# Designing a nanobody against EspC

The target is the excreted virulence factor EspC (type VII ESX diderm) from Micromonosporaceae, possibly a single domain of it.

Target sequence: MPDIEVDVATVRRLQAAAAEAAAGLGGLHTAIAGAAEVPPGAFGHLPFASDILRDKYAEQVRGGMEMFRAGQDAFDRVGTSLGATADSYERNEQQIDAGFTAIRSGLGR

Starting nanobody, numbered sequentially along the chain: QVQLVESGGGLVQAGGSLRLSCAASGSTVSNTVFGWYRQAPGKQRELVATIYISGSTDYADSVKGRFTISRDNAKNTVYLQMNSLKPEDTAVYYCRHDVYRGGYAYSYWGQGTQVTVSS

Modelled complex:
């Protein structure tokens, strides 16, 4: 049976890349949050029209912030999974005497 | 250089509560992902709770609703509040922190703190 061997270094580089992507999306979220601050009266004082414009603007900004937050969280979850995978293989390497051959034989079939 | 020190473990009766602390040095807890893991005797280490850079959290199904992860950036410390403890929560609990340098992730672990839940 061929062995299935994880390149731990590649996993650690992918983990770092996921963290970098999450950080970039976090920066976009912060920038959009700054743009969401609307000065008093920015949409004027016309009855109903000002309220409607303010509500539409707020909904679009909230939607954008939610999208960037969700993307940030998704990359962080990917990174966490990659880190856990790398940790598992590193720990298993340290326990070669006890379980290495059994794990590879069982999984490689 | 990065060190993580867990504390707050001990013996507690089922239904009780404990708060674990993970004090970090040589790195900051802000803008990083932290996780709590546990390892029961004869079992593999498992992820229990994660706090992400955004502040969002995830939990293993077995602890969801009972455990809460949080961090205090001013104290450079991450916490795990464990409520409604069950005997199956008995394990050594570890905190884990990742540091990113040169496009590579480095993981650091604490020494572990024992949690024992008696029935």
């Amino acid at each position: 049976m061929p062995d299935i061997e994880v390149d731990v270094a590649t996993v650690r580089r992918l983990q770092a890349a996921a963290a970098e992507a999450a950080a970039g999306l976090g920066g976009l979220h912060t920038a959009i949050a700054g743009a969401a601050e609307v000065p008093p009266g920015a949409f004027g004082h016309l009855p109903f029209a000002s309220d409607i414009l303010r509500d539409k603007y707020a909904e679009q900004v909230r939607g954008g912030m939610e999208m960037f937050r969700a993307g940030q969280d998704a990359f962080d979850r990917v990174g966490t999974s990659l880190g856990a995978t790398a940790d598992s293989y590193e720990r298993n390497e340290q326990q070669i005497d006890a379980g290495f051959t059994a794990i590879r034989s069982g999984l490689g079939r | 250089q990065v060190q993580l020190v867990e504390s707050g473990g001990g013996l507690v009766q089922a239904g009780g509560s404990l708060r674990l602390s993970c004090a970090a040095s040589g790195s900051t807890v802000s803008n990083t992902v932290f996780g709590w893991y546990r390892q029961a005797p004869g079992k593999q280490r498992e992820l229990v709770a994660t706090i992400y850079i955004s502040g969002s959290t995830d939990y293993a199904d077995s602890v969801k609703g009972r455990f809460t992860i949080s961090r205090d950036n001013a104290k450079n410390t991450v916490y795990l509040q464990m409520n409604s403890l069950k005997p199956e929560d008995t394990a050594v609990y570890y905190c884990r922190h990742d540091v990113y340098r040169g496009g590579y992730a480095y993981s650091y672990w604490g020494q572990g703190t024992q949690v024992t839940v008696s029935s």

The structures here are computed rather than measured, so read every effect on binding as a prediction.

## The CDR3 loop

Round 1 puts phenylalanine in place of Tyr100, isoleucine in place of Tyr104 and valine in place of Ala105. Following these changes, predicted binding is severely impaired. In the starting design, Tyr100 rests on the target's Gln15, Ala16 and Ala19, Tyr104 lies against its Ala9, Arg12 and Arg13, and Ala105 makes a backbone-to-backbone hydrogen bond with its Arg12. The variant has no reliable docked position, and no single change can be blamed.

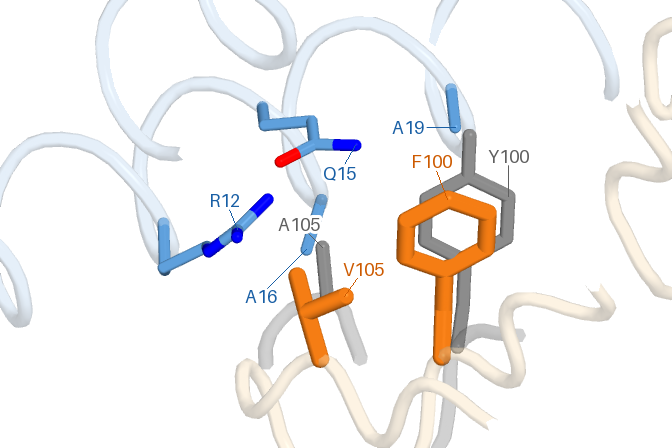
Phenylalanine in place of Tyr100 and valine in place of Ala105, with old side chains gray, new ones orange and the target's Arg12, Gln15, Ala16 and Ala19 blue. Dashes in these pictures mark polar contacts in a single prediction; only those that persist from model to model count as bonds in the text.

Round 2 tries tyrosine in place of Asp98, and against the incumbent, the best design so far, it is predicted to be far worse. The aspartate hydrogen-bonds to the target's Gln15. A bulky ring may not fit in these surroundings, though the modeled complex is too uncertain to tell.

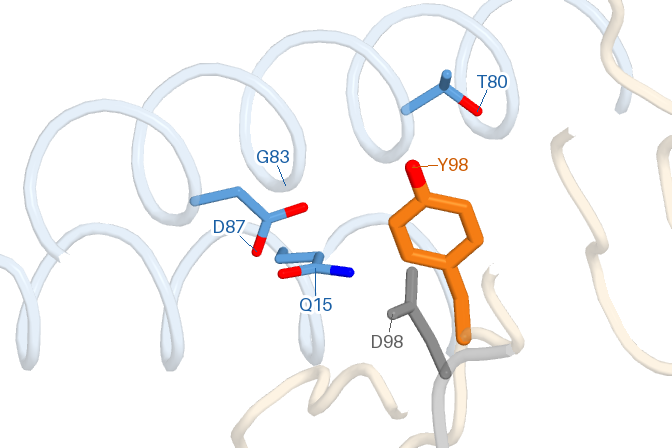
Tyrosine in place of Asp98, laid onto the earlier design's pose near the target's Gln15, Thr80, Gly83 and Asp87.

## Position 53 in CDR2

In round 3, with arginine in place of Ile53, predicted affinity comes out ahead. Isoleucine offers only a backbone hydrogen bond to the target's Asp76. Arginine forms a salt bridge with that aspartate, packs against it and the target's Ala22 and Gln72, and hydrogen-bonds to the backbone of the target's Ala19. The binder's Val33 also settles against Asp76. A long, positive side chain seems well suited to spanning this acidic site, and the variant becomes the incumbent.

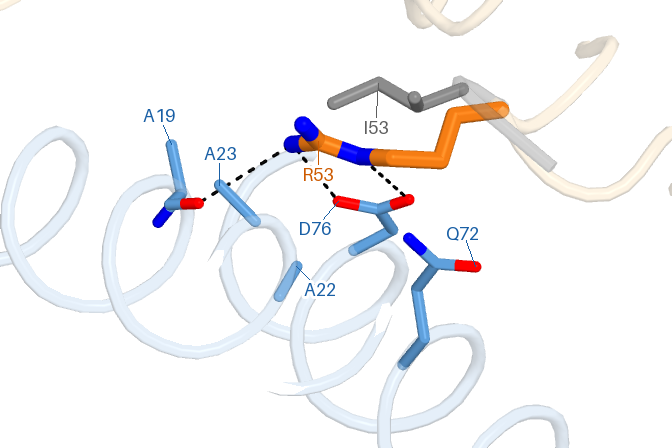
Arginine in place of Ile53, with the target's Ala19, Ala22, Ala23, Gln72 and Asp76.

## CDR3 along the target's Arg12 and Gln15

Round 4 puts tyrosine in place of Asp98 on the new incumbent, and the change is predicted to lower affinity. The ring leans on the target's Gln15 but gives up the hydrogen bond to it, while the binder's Ser107 loses its bond to the target's Arg12. In this setting, the packing apparently does not repay those losses.

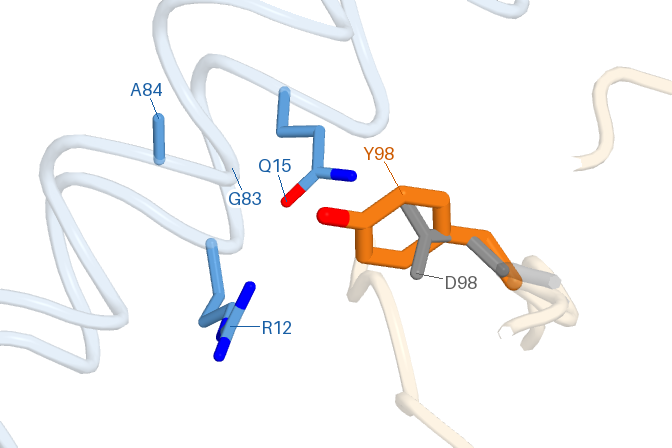
Tyrosine in place of Asp98, with the target's Arg12, Gln15, Gly83 and Ala84.

Round 5 brings serine in place of Tyr104, and the modeled complex shows essentially unchanged binding. Where tyrosine covers the target's Ala9, Arg12 and Arg13, serine only grazes the surface, and the binder's Ala105 loses its backbone bond to Arg12. These contacts may be worth less than they look. The incumbent keeps its tyrosine.

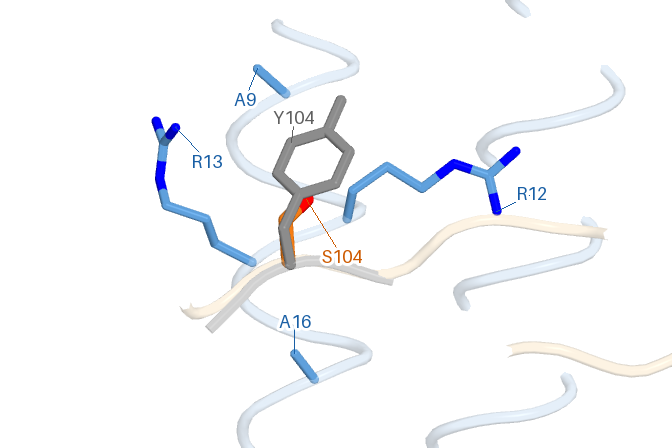
Serine in place of Tyr104, with the target's Ala9, Arg12, Arg13 and Ala16.

## Position 33 in CDR1

Round 6, glutamine in place of Val33, is predicted to bind better than the incumbent. Valine sits against the target's Asp76, whereas glutamine reaches the target's Thr80 and hydrogen-bonds to it. The binder's Arg53 stops packing against Asp76 but keeps its salt bridge. An amide is a natural partner for a threonine hydroxyl, which probably explains the gain, and Gln33 is carried forward.

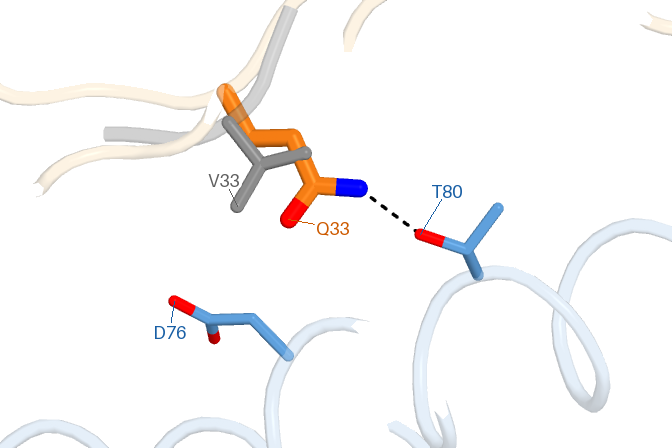
Glutamine in place of Val33, with the target's Asp76 and Thr80.

## CDR2 and its surroundings

Round 7 combines asparagine in place of Arg53, glutamate in place of Ser54 and tryptophan in place of Gly103. Predicted affinity falls far behind, and no dependable binding arrangement emerges. Asparagine cannot replace the salt bridge to the target's Asp76, glutamate puts negative charge where serine bonds to the target's Asp73, and tryptophan adds bulk where glycine skims the target's Arg12, Arg13 and Ala16. Any of these could contribute.

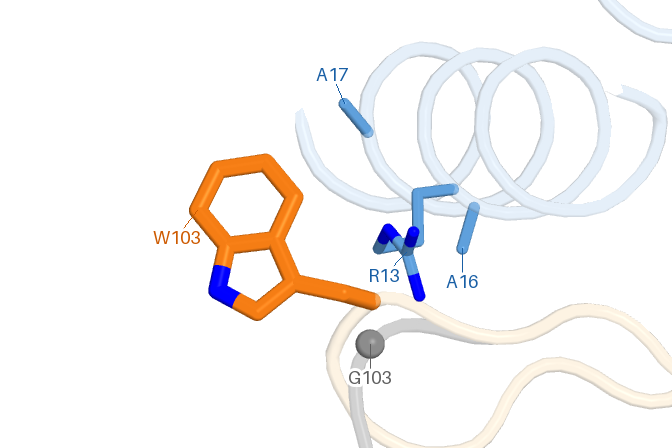
Tryptophan in place of Gly103, laid onto the earlier design's pose beside the target's Arg13, Ala16 and Ala17.

Round 8 puts aspartate in place of Tyr52, valine in place of Arg53 and tyrosine in place of Ser56, a set predicted to lower affinity sharply. It removes the ring lying on the target's Asp76 and Arg77, the salt bridge to Asp76 and the small hydroxyl group bonded to the target's Asp73. The variant cannot be placed with confidence, and the effects cannot be separated.

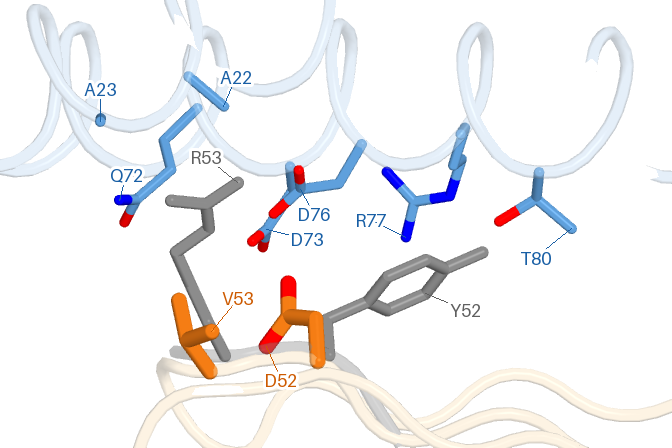
Valine in place of Arg53 and aspartate in place of Tyr52, laid onto the earlier design's pose near the target's Ala22, Gln72, Asp73, Asp76 and Arg77.

Following round 9's threonine in place of Ser56, predicted binding stays level. Threonine keeps the hydrogen bond to the target's Asp73 and adds some packing against it. The shared hydroxyl seems to be what counts, and the incumbent stands.

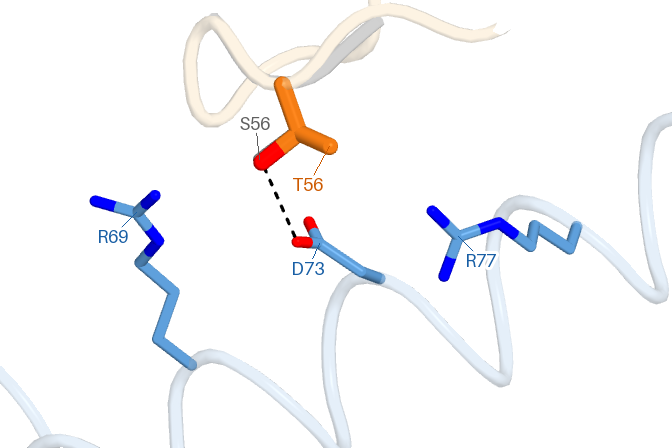
Threonine in place of Ser56, with the target's Arg69, Asp73 and Arg77.

Round 10, valine in place of Tyr52, is predicted to be worse. Tyrosine covers the target's Asp76 and Arg77, but valine reaches only Asp76. The binder's Arg53 and Asp58 pick up packing against Asp76 and Arg77 respectively, seemingly too little to make up for the shorter side chain.

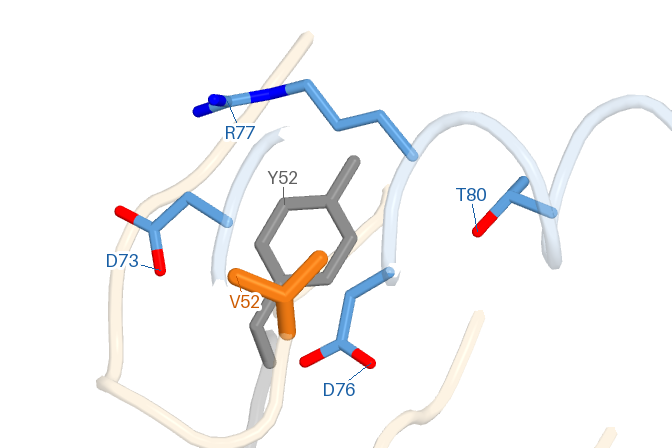
Valine in place of Tyr52, with the target's Asp73, Asp76, Arg77 and Thr80.

## Across CDR2 and CDR3

Round 11 brings threonine in place of Ser56, asparagine in place of Arg96 and tyrosine in place of Asp98. Its predicted affinity comes out ahead, and all three changes enter the incumbent. Thr56 holds the target's Asp73 as in round 9. Arg96 has a salt bridge to the target's Asp87 but sits near the like-charged target Arg12, and asparagine gives up both, only brushing Asp87.

Tyr98 now packs against the target's Gln15 and Gly83 and hydrogen-bonds to Asp87. The binder's Ser107 switches its hydrogen bond from Arg12 to Asp87, and its framework Arg45 meets the target's Arg91. The same tyrosine fares poorly in rounds 2 and 4, so perhaps shrinking residue 96 opens room for it. That pairing is not isolated, however, and Gln33 has also arrived since those rounds.

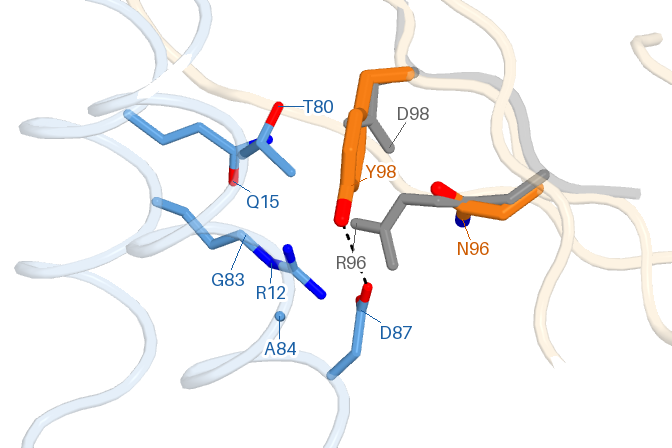
Tyrosine in place of Asp98 and asparagine in place of Arg96, with the target's Arg12, Gln15, Gly83 and Asp87.

Round 12 tries alanine in place of Arg53, asparagine in place of Asp58 and glycine in place of Tyr100. The variant is predicted to lose a great deal of affinity and has no trustworthy docked structure. It strips out the salt bridges to the target's Asp76 and Arg77, along with the ring covering its Gln15, Ala16 and Ala19. How much each loss matters is unresolved.

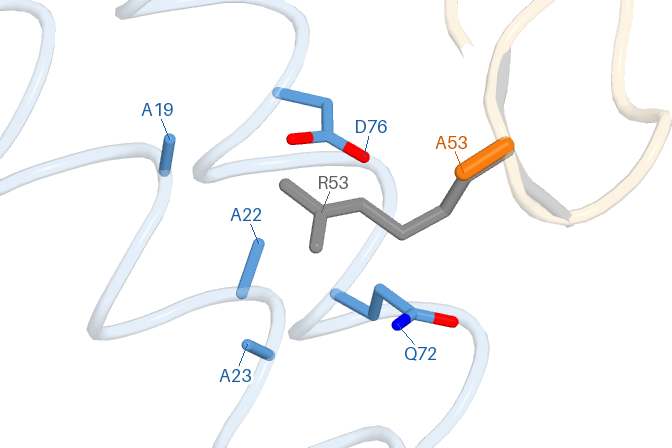
Alanine in place of Arg53, laid onto the earlier design's pose near the target's Ala19, Ala22, Ala23, Gln72 and Asp76.

## Position 52 in CDR2

With leucine in place of Tyr52 in round 13, the modeled complex binds about as well as the incumbent. Leucine keeps the packing against the target's Asp76 and Arg77 and also touches its Asp73. Set beside valine, this suggests that reach matters more here than an aromatic ring. Tyr52 stays.

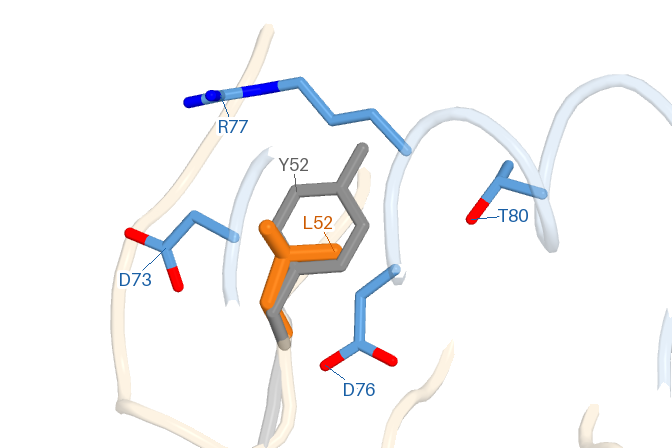
Leucine in place of Tyr52, with the target's Asp73, Asp76, Arg77 and Thr80.

## The far side of CDR3 and its neighbors

Round 14, glutamine in place of Ala105, is predicted to be far worse. Glutamine keeps alanine's backbone bond and packing, and even adds hydrogen bonds to the target's Arg12 and Gln15. Elsewhere, though, the binder's Tyr98 comes off Gln15 and its Arg53 comes off the target's Ala22. The longer side chain may wedge the surfaces apart, although the contacts alone hardly explain so large a drop.

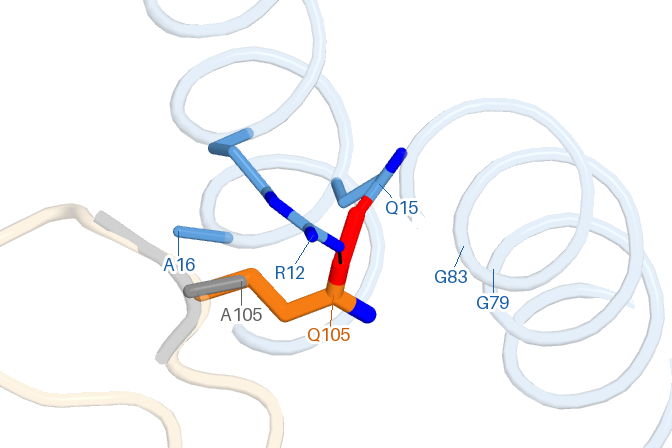
Glutamine in place of Ala105, with the target's Arg12, Gln15, Ala16, Gly79 and Gly83.

In round 15, with proline in place of Ala105, predicted affinity comes out even. Proline has no backbone NH, and the bond to the target's Arg12 disappears, but packing against Arg12 and the target's Gln15 survives. The binder's Tyr100 and Tyr104 lose some contact, while its Asp58 and Tyr98 gain some. Compactness may matter more than the backbone bond, and Ala105 remains.

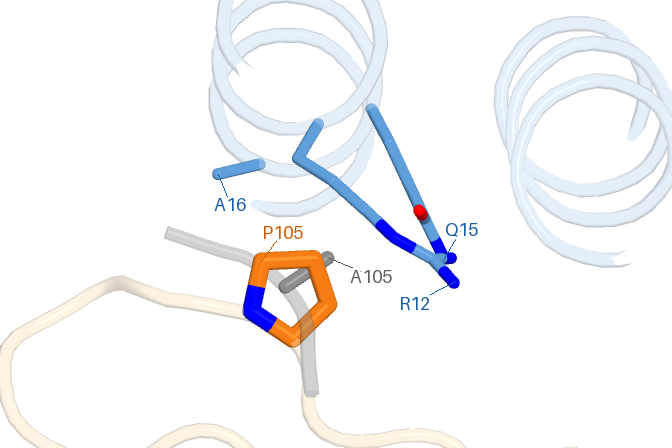
Proline in place of Ala105, with the target's Arg12, Gln15 and Ala16.

Round 16 puts arginine in place of Ser107, a change predicted to lower affinity. Serine's hydrogen bond to the target's Asp87 gives way to packing against Asp87 and the target's Arg12, plus a salt bridge with its Glu90. The new positive charge lies close to Arg12, however, and that repulsion, together with the lost bond, plausibly outweighs the gains.

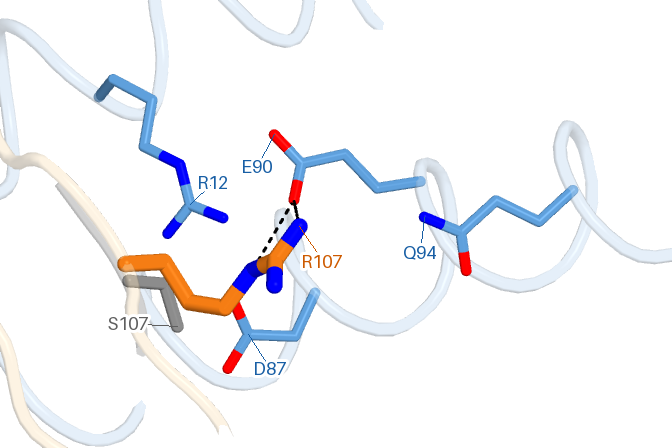
Arginine in place of Ser107, with the target's Arg12, Asp87, Glu90 and Gln94.

Round 17 combines valine in place of Thr50, glutamate in place of Ser54 and threonine in place of Ala105, and predicted binding is greatly impaired. Position 50 loses its faint contact with the target's Thr80. Glu54 trades serine's hydrogen bond for a negative charge near the target's Asp73 and Asp76, and the binder's Tyr52 and Arg53 shed packing. Thr105 adds bonds to the backbone of the target's Arg12 and Ala16. Charge repulsion is a likely factor, but crowding at 105 could contribute too.

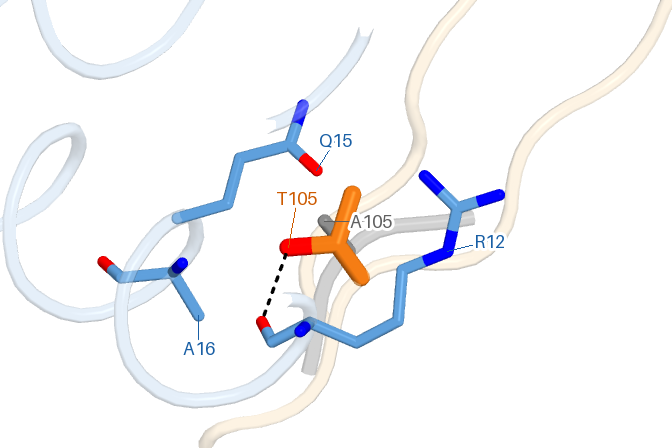
Threonine in place of Ala105, with the target's Arg12, Gln15 and Ala16.

Round 18, asparagine in place of Tyr104, is predicted to be equivalent to the incumbent, which stays. Like serine, asparagine gives up the packing against the target's Ala9, Arg12 and Arg13, and the binder's Ala105 again loses its backbone bond. The binder's Tyr100 gains a hydrogen bond to the target's Gln15. The ring at 104 again looks dispensable.

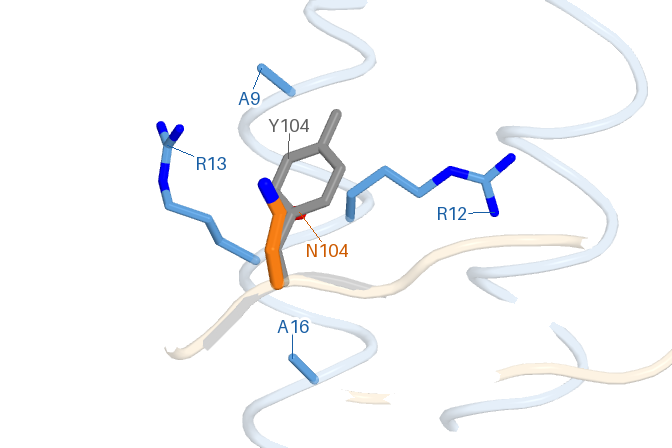
Asparagine in place of Tyr104, with the target's Ala9, Arg12, Arg13 and Ala16.

## The whole interface

The best design overall comes from round 11 and carries Gln33, Arg53, Thr56, Asn96 and Tyr98. It is predicted to bind far better than the start, with a confidently modeled interface.

Final sequence: QVQLVESGGGLVQAGGSLRLSCAASGSTVSNTQFGWYRQAPGKQRELVATIYRSGTTDYADSVKGRFTISRDNAKNTVYLQMNSLKPEDTAVYYCNHYVYRGGYAYSYWGQGTQVTVSS

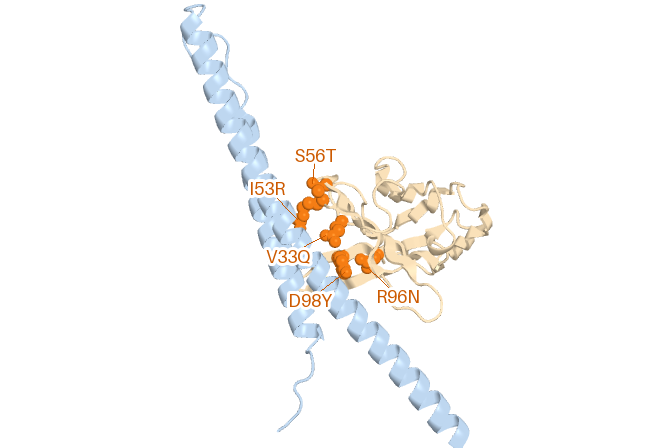
The final complex, with the target pale blue, the binder pale orange and side chains that differ from the start as orange spheres.

The predictions favor a binder that complements the target's helical patch around Asp73, Asp76, Arg77 and Thr80. The clearest preferences are arginine at binder position 53, reaching Asp76, and glutamine at 33, bonding to Thr80. Position 52 needs enough length to cover Arg77, as tyrosine or leucine provides, and 56 takes serine or threonine. The binder's Ser54 and Asp58 also have well-matched partners, though neither is tested alone.

In CDR3, the predictions favor tyrosine at 98 only in the company of the other adopted changes, Asn96 among them. They also favor a compact residue at 105 and serine over arginine at 107, beside the target's Asp87. Tyr100 covers the target's Gln15, Ala16 and Ala19, with its own contribution untested, while 104 tolerates small polar residues.

What they suggest avoiding is a long side chain at 105, added positive charge beside the target's Arg12 and, less certainly, negative charge facing its Asp73 and Asp76.